Client: The site on this Imm6 family immunity protein from Bacillaceae mixes oily helical surfaces with charged side chains. How does a binder cover the former while giving the latter suitable partners?

The target sequence is: MDNILIDNLQKEAKVGFVLTVAEKVFSVISKDDESYPDGREALDKCWLWVESHAVTGDELYELIDNADFTGISEFSEEEENLSIARIWSLLVDAVAYTSWEAYKNEEVKYLPQSLESITTDSIITFLNSAVETSFVKVEAQKNGKSL

The starting minibinder, 76 residues long, is: MSEEERREERREEVEKFVEELNRRLKDRGLRRKEIFKLVDPLLLLYLYADDDEAFDEVLAFARAAFKRAARRRRRR

Computed backbone of the complex, before any changes:
Amino acid sequence: MDNILIDNLQKEAKVGFVLTVAEKVFSVISKDDESYPDGREALDKCWLWVESHAVTGDELYELIDNADFTGISEFSEEEENLSIARIWSLLVDAVAYTSWEAYKNEEVKYLPQSLESITTDSIITFLNSAVETSFVKVEAQKNGKSL
Amino acid sequence: MSEEERREERREEVEKFVEELNRRLKDRGLRRKEIFKLVDPLLLLYLYADDDEAFDEVLAFARAAFKRAARRRRRR
């Protein structure tokens, strides 16, 4: 079973799958972390797109990268703990994928340049990266690995 | 049954599971809580897709989780 499992999900379910994995990884970040509210907001807005499309591709993209340099991509670049930096990088990837699906749903002519290479195959790359953190693997072991 | 025939049967079972998930989500709406309930079994199917020894058990787990989610919705 390769990409067929993922490819056959409808677009909102694809994003929901990505976001749920992102939530598992994000749960490692303490609620007392200064950056936690920004990650929480980013994921919540992505879920809003999944549930109702009530945010735009532009609004989601600005959560990552904006003219004021307040996007969550700054956290992954600034973080000294490599494991935590990887978590923020995965959140960026999840929000980027959500923004990409939102733009496609809106049928816009032009994407931000950083999103131009995204495809539905990017979900597989995202999952492999998330599993490498071992946080997602631990959840799977708790739910069924003892089979 | 040949190994190739068994692999094709597994693919068909996974496709049926995904189709049912899509139908349920279209009918009931795309809610964060509904998707959370079903991602673990999907993730396991993805992780063990090529593991001939574990796949049948993982598929059985996924089907059971899917049935539990359906029953909870009906009891509202």
């Amino acid at each position: 079973m390769d990409n067929i499992l993922i490819d056959n999900l409808q677009k909102e379910a694809k994003v929901g799958f990505v976001l749920t994995v992102a939530e598992k990884v994000f749960s490692v970040i303490s609620k007392d972390d200064e950056s936690y509210p920004d990650g929480r907001e980013a994921l919540d807005k992505c879920w809003l797109w999944v549930e109702s499309h009530a945010v735009t591709g532009d609004e989601l993209y600005e959560l990552i990268d904006n003219a004021d340099f307040t996007g969550i991509s700054e956290f992954s670049e600034e973080e000294e703990n490599l494991s935590i930096a990887r978590i923020w990088s995965l959140l960026v990837d999840a929000v980027a994928y959500t923004s990409w699906e939102a733009y496609k749903n809106e049928e816009v002519k032009y994407l931000p340049q950083s999103l131009e290479s995204i495809t539905t195959d990017s979900i597989i790359t995202f999952l492999n990266s998330a599993v490498e953190t071992s946080f997602v693997k631990v959840e799977a072991q708790k739910n069924g690995k003892s089979l | 049954m040949s190994e190739e025939e068994r692999r094709e049967e597994r693919r068909e079972e996974v496709e049926k599971f995904v189709e049912e998930l899509n139908r349920r989500l279209k009918d009931r709406g795309l809610r964060r809580k509904e998707i959370f309930k079903l991602v673990d079994p999907l993730l396991l199917l993805y992780l063990y897709a090529d593991d001939d020894e574990a796949f049948d058990e993982v598929l059985a787990f996924a089907r059971a989780a899917f049935k539990r989610a359906a029953r909870r919705r009906r009891r509202r």

Consultant: It begins by laying its first helix against target L5 and L9, and its second across target F17, T20 and W47, with salt bridges to target K24 and D44. Structures and outcomes here are computed rather than measured, each effect coming from a comparison of predicted interfaces. Every round is judged against the best design so far, the parent sequence.

Client: Evaluate E15L+F36Y: better binder, worse binder, or equivalent?

Consultant: A better binder, by prediction. On helix 1, E15 only grazes target I4 and N8, whereas leucine packs against both, plausibly burying more nonpolar surface. On helix 2, tyrosine keeps the phenylalanine's contact with target T20 but loses target E23 and W47. Neither mutation can take sole credit, and both enter the parent sequence.

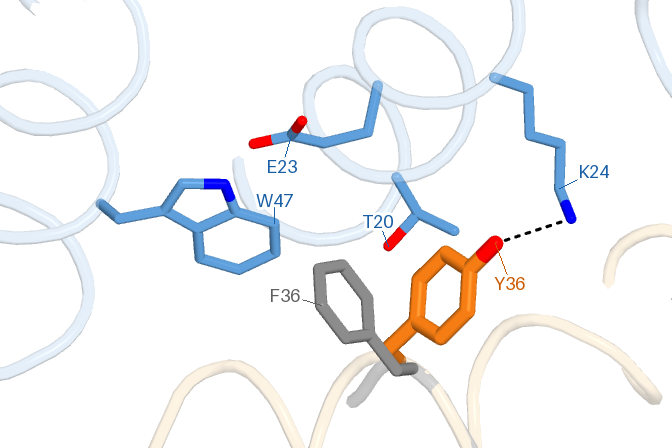
F36Y, with the old side chain in gray, the new one in orange, and target T20, E23, K24 and W47 in blue. Here and below, any dashes link polar atoms that lie close in one sampled model; the text counts only contacts that most of the models share.

Client: Tell me whether E57S affects how the binder binds the target.

Consultant: It doesn't appear to in the predictions. Serine on helix 3 settles against target L147, which glutamate hardly reaches, while binder L47 loses target V131. The parent sequence stays.

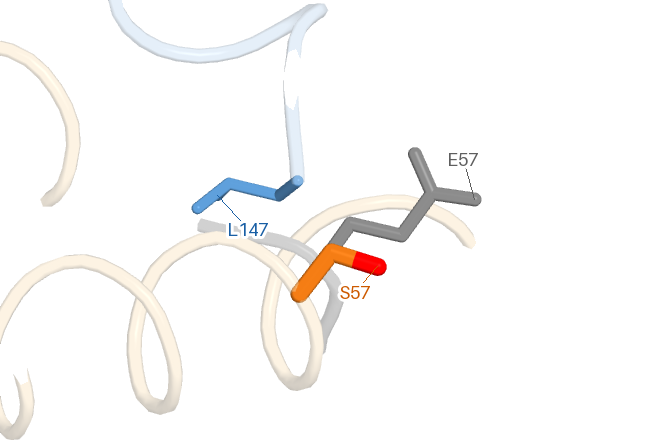
E57S beside target L147.

Client: Might R32L+A49V be expected to bind more poorly?

Consultant: Yes, poorer binding is expected. R32 on helix 2 forms a salt bridge with target D44, rests on target W47 and makes a backbone hydrogen bond to target E51. Leucine escapes the like charge of target R40 but trades all those contacts for target E12, A13 and V50. In the binder's loop, position 49 leaves target M1 and merely brushes target I4. The lost polar bonds are a plausible cost, though not an isolated one, and both mutations are dropped.

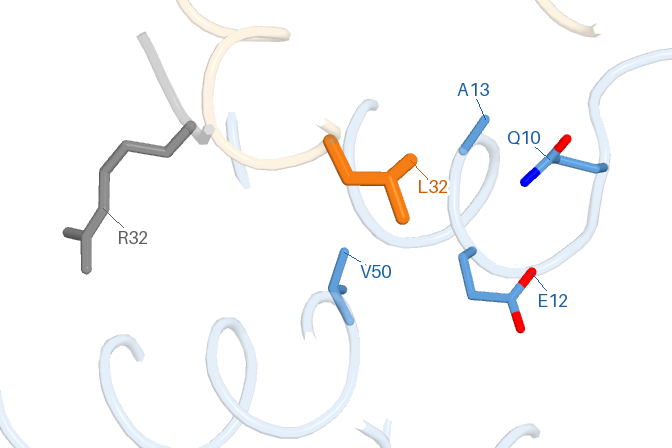
R32L near target Q10, E12, A13 and V50, with the old binder laid onto the new pose.

Client: Would R68L outcompete the parent sequence for the target?

Consultant: Plausibly not; they look evenly matched as modelled. Neither side chain at this helix 3 position makes a lasting target contact, so R68 stays.

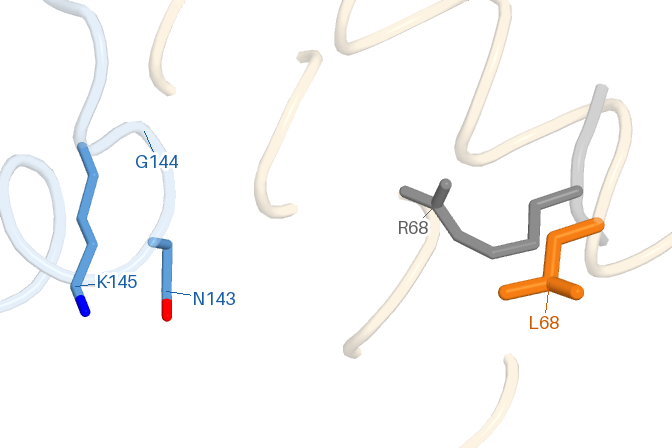
R68L with target N143, G144 and K145.

Client: Is binding diminished in the L21F+I35N variant?

Consultant: Yes, predicted binding is greatly diminished. I35 on helix 2 lies against target W47, while asparagine finds no stable partner. On helix 1, position 21 moves from target A13 to target L9. A polar amide probably suits the tryptophan's ring poorly, though the bulkier phenylalanine may also contribute. Neither is kept.

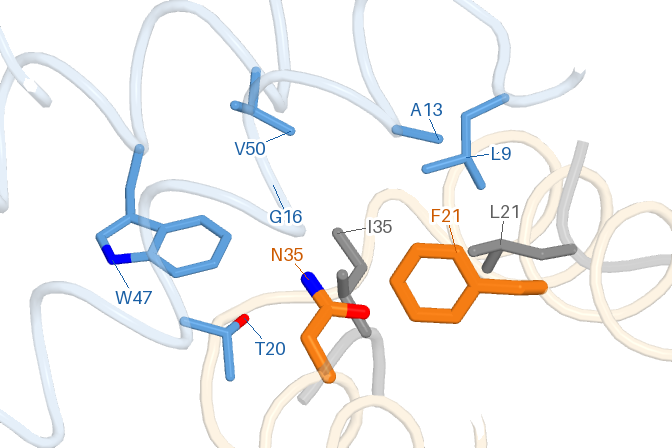
I35N and L21F among target L9, A13, G16 and W47.

Client: Is binding impaired by R31T+D40E?

Consultant: No, it's predicted to be preserved. Loop position 31 skims target E51 either way, and glutamate at 40, on helix 2, retains the negative charge and the salt bridge to target K24. Binder R11 loses its bridge to target D2, while binder L25 picks up target E12. The parent sequence is unchanged.

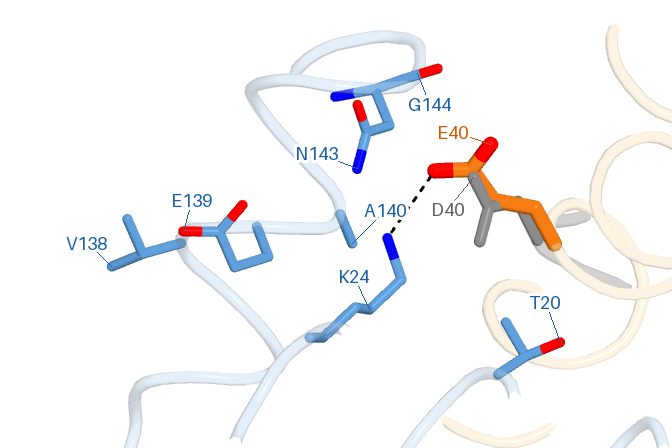
D40E near target K24, E139, A140 and N143.

Client: How does L21Q+F55L rate: better, worse, or equivalent?

Consultant: A far worse binder, as computed. Glutamine gives up the leucine's contact with target A13, while position 55 on helix 3 has no steady target contact in either form. That seems little to explain so large a drop; disturbed packing within the binder is a possibility. Both are discarded.

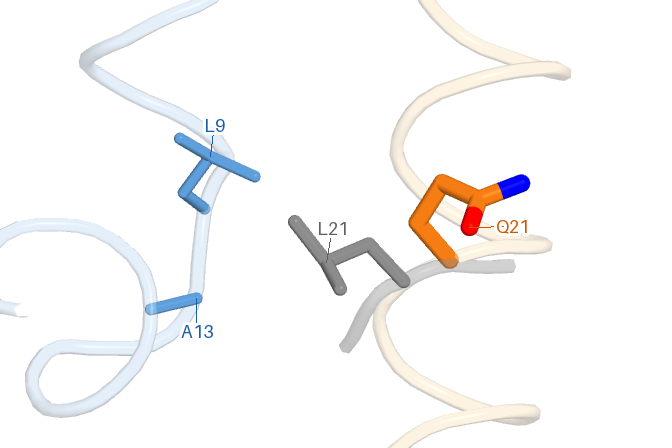
L21Q beside target L9 and A13.

Client: Does L25V+V39G affect how the binder holds the target?

Consultant: It seems to: predicted binding improves. On helix 1, position 25 shifts from target A13 to target Q10. On helix 2, V39 presses on target F17 and T20, which glycine scarcely meets. Reduced contact doesn't itself explain a gain, but removing bulk may let the helix seat more comfortably. The two mutations join the parent sequence, their contributions unseparated.

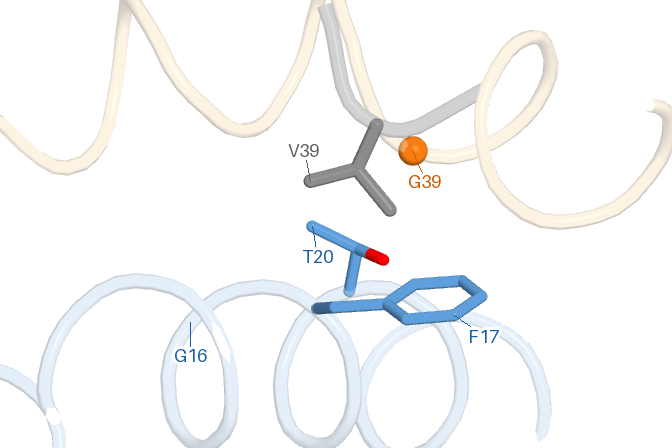
V39G opposite target G16, F17 and T20.

Client: Should I expect Y36F+D40E to bind more poorly?

Consultant: Yes, poorer binding is expected. In this parent sequence, Y36 hydrogen bonds to target E23 and touches target W47; phenylalanine, lacking the hydroxyl, does neither. Binder E40 still pairs with target K24, but loses the hydrogen bond to target N143 and sits near the like charge of target E139. D40E is tolerated alongside R31T, which casts suspicion on Y36F, but the background differs now. Y36 and D40 stay.

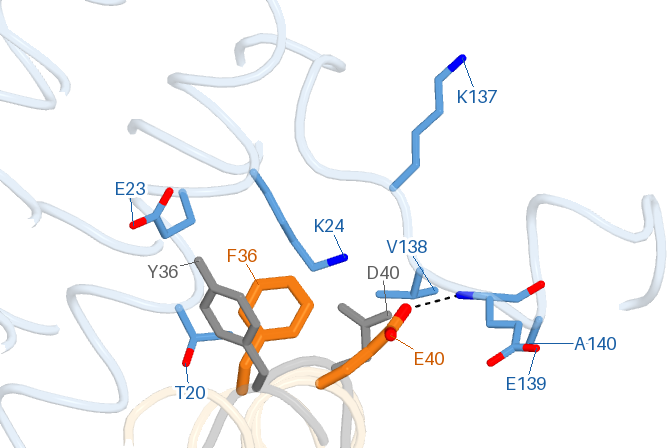
D40E and Y36F with target T20, E23, K24 and E139.

Client: Would L44I win out over the parent sequence?

Consultant: Plausibly not; the predictions have them level. This helix 2 position keeps target A140 and exchanges target Q141 for V138. Binder F61 gains target A140, while binder D40 loses its hydrogen bond to target N143. Either hydrophobic shape seems acceptable, and L44 remains.

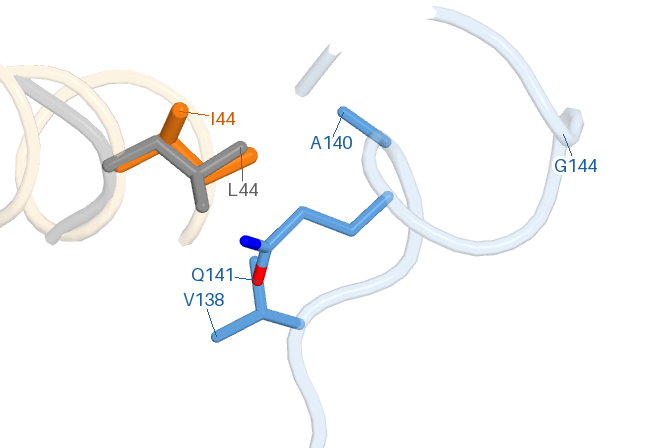
L44I near target V138, A140 and Q141.

Client: Is binding to the target diminished with R31M?

Consultant: No, it is modelled as undiminished. Methionine, like arginine, only brushes target E51, suggesting that this charge contributes little in the present loop. R31 is retained.

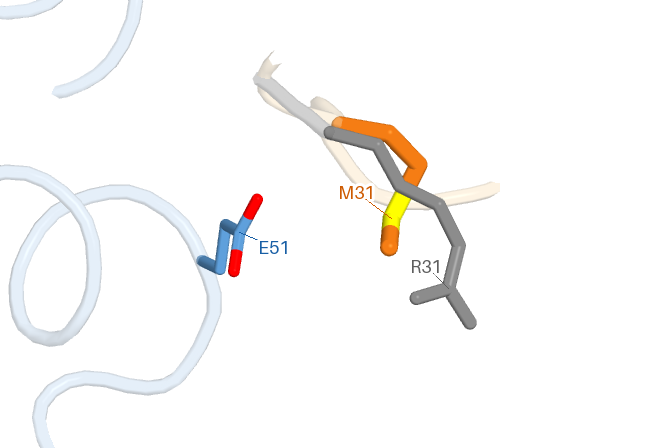
R31M beside target E51.

Client: Does R31P+G39A impair binding?

Consultant: Yes, it's predicted to be impaired. Alanine restores packing on target F17 and T20, proline stays at the fringe of target E51, and binder R11 loses its salt bridge to target D2. This fits the idea that position 39 has little room, but proline could equally strain the loop. Neither goes forward.

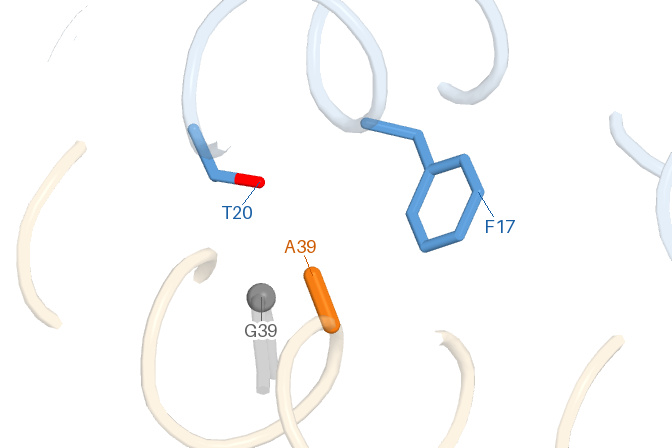
G39A facing target F17 and T20.

Client: Evaluate G29L: better, worse, or equivalent?

Consultant: A better binder in the predictions. Neither residue at this loop position holds a target contact, yet nearby binder R31 now forms a salt bridge with target E51, and binder V25 moves from target Q10 to E12. Replacing flexible glycine may favor a loop shape that presents the arginine, so I infer an indirect benefit. G29L enters the parent sequence.

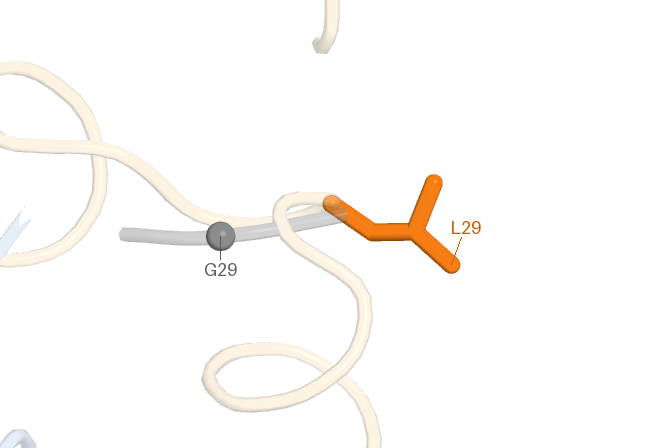
G29L, with the old binder laid onto the new pose and no target residue close enough to draw.

Client: Tell me whether R63Q changes binding.

Consultant: It doesn't appear to, as computed. Position 63 on helix 3 has no steady target partner before or after, and binder V25 simply slips back from target E12 to Q10. The parent sequence stands.

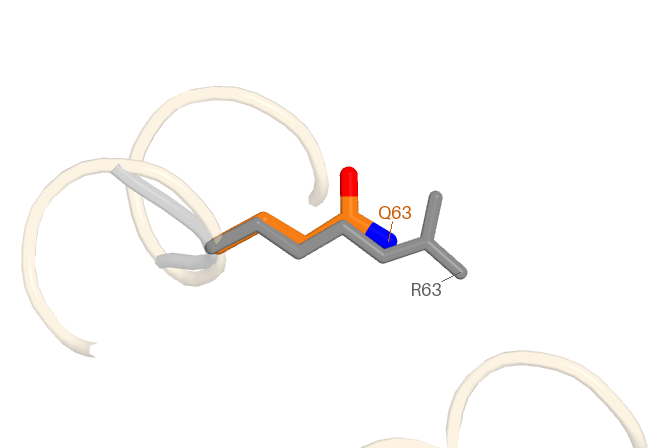
R63Q, with no target residue near enough to show.

Client: Might L43K+Y46F be expected to bind the target more poorly?

Consultant: Yes, far poorer binding is expected. The variant has no reliably predicted placement, so only the old helix 2 contacts can guide us. Binder L43 sits against target F17 and V136, where burying a lysine would probably be costly. Binder Y46 packs against target N3, I6, I124 and L127 and hydrogen bonds to target N128, a bond phenylalanine's side chain cannot make. Either could be responsible, and both are rejected.

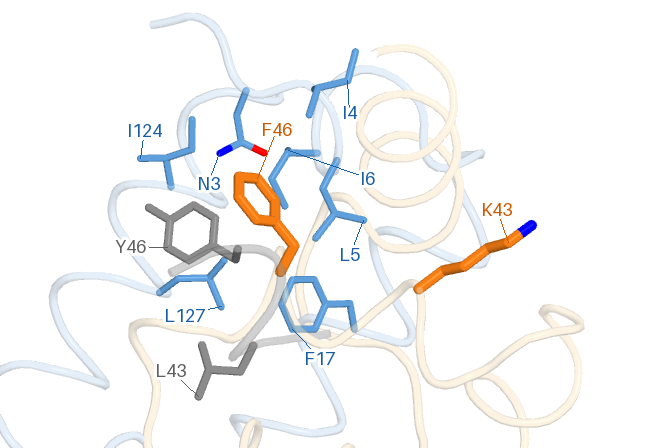
Y46F and L43K laid onto the earlier design's pose, near target I6, F17, I124 and L127.

Client: Would K26Y+L42M outcompete the parent sequence?

Consultant: No, it is predicted to lose by a wide margin. Y26 on helix 1 gains packing with target Q10 and a hydrogen bond to target E12, while M42 on helix 2 adds target L9 to the leucine's partners, target L5 and F17. But the binder shifts: its L15 loses target N8, and its V18 and N22 lose packing on target L9. The local gains apparently cost helix 1 its fit, so neither is adopted.

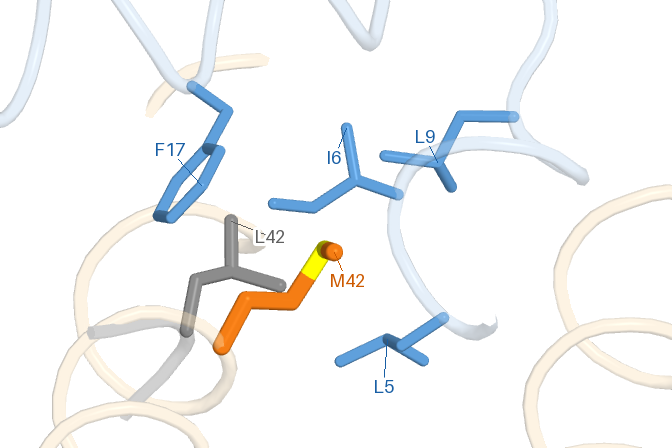
L42M among target L5, I6, L9 and F17.

Client: Is binding diminished in the V14G variant?

Consultant: Yes, sharply, by prediction. V14 on helix 1 covers target I4 and L5, and glycine holds neither. The binder shifts, and its R11 and R31 lose their salt bridges to target D2 and E51. Valine probably acts as a hydrophobic anchor, and glycine may also loosen the helix. V14 stays.

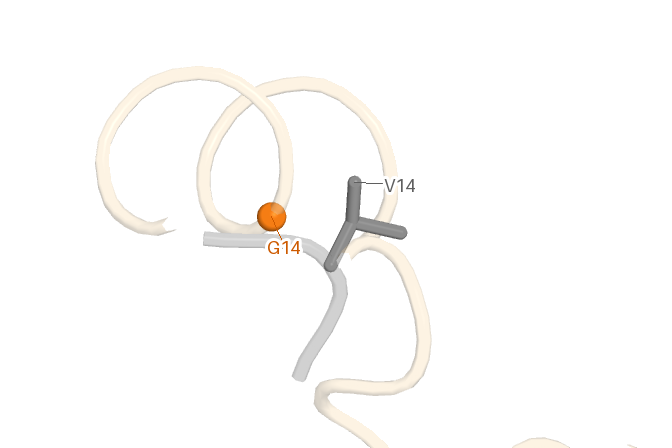
V14G, with the old binder laid onto the new pose and no target residue within drawing range.

Client: Is binding impaired by V18M+L47P?

Consultant: Yes, it's expected to be severely impaired. In the parent sequence, V18 on helix 1 nestles among target L5, N8 and L9, and L47 on helix 2 meets target V131 and K137. The variant's position on the target is too uncertain to read contacts from. Methionine may crowd its site, and proline tends to disrupt helices. Neither is kept.

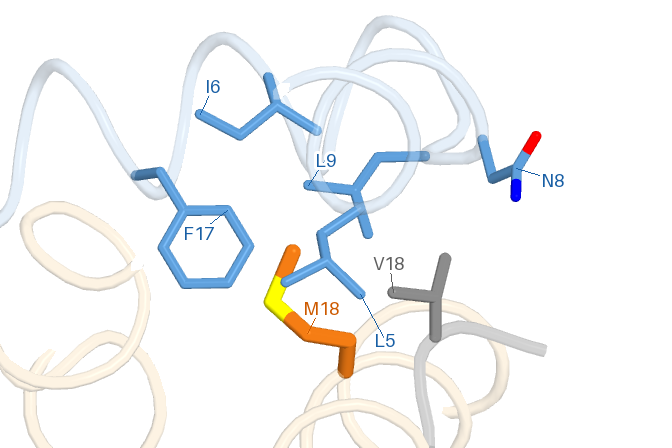
V18M near target L5, N8 and L9.

Client: Which design comes out best overall?

Consultant: The one carrying E15L+L25V+G29L+F36Y+V39G, which has a confidently modelled interface and is predicted to bind far better than the start.

Its sequence is: MSEEERREERREEVLKFVEELNRRVKDRLLRRKEIYKLGDPLLLLYLYADDDEAFDEVLAFARAAFKRAARRRRRR

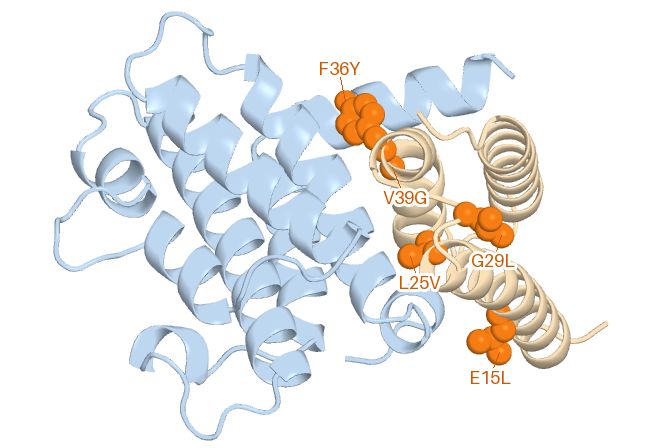
The whole final complex, with the target pale blue, the binder pale orange and the side chains that differ from the start as orange spheres.

Client: So what does this target want from a binder?

Consultant: The predictions favor hydrophobic side chains along two helices. Binder V14, L15 and V18 cover the target's stretch from I4 to L9, with V14 the best supported individually. Binder I35 meets target W47, binder L42 and L43 flank target F17, and binder L47 reaches target V131. Binder Y46 supplies both a ring for packing and a hydrogen bond to target N128.

Around these, the predictions favor complementary polar groups: arginines at binder 11, 31 and 32 for target D2, E51 and D44, aspartate at binder 40 for target K24, and tyrosine at binder 36 near target E23. They also favor leucine at loop position 29 and, on evidence from paired mutations, glycine at 39 with valine at 25. The substitutions at binder 57, 63 and 68 make little difference.

They argue against stripping the side chain from binder 14. Less certainly, because these mutations come in pairs, they disfavor polar or charged residues at binder 21, 35 and 43, longer side chains at 18 and 42, losing the arginine at 32, and proline at 31 or 47.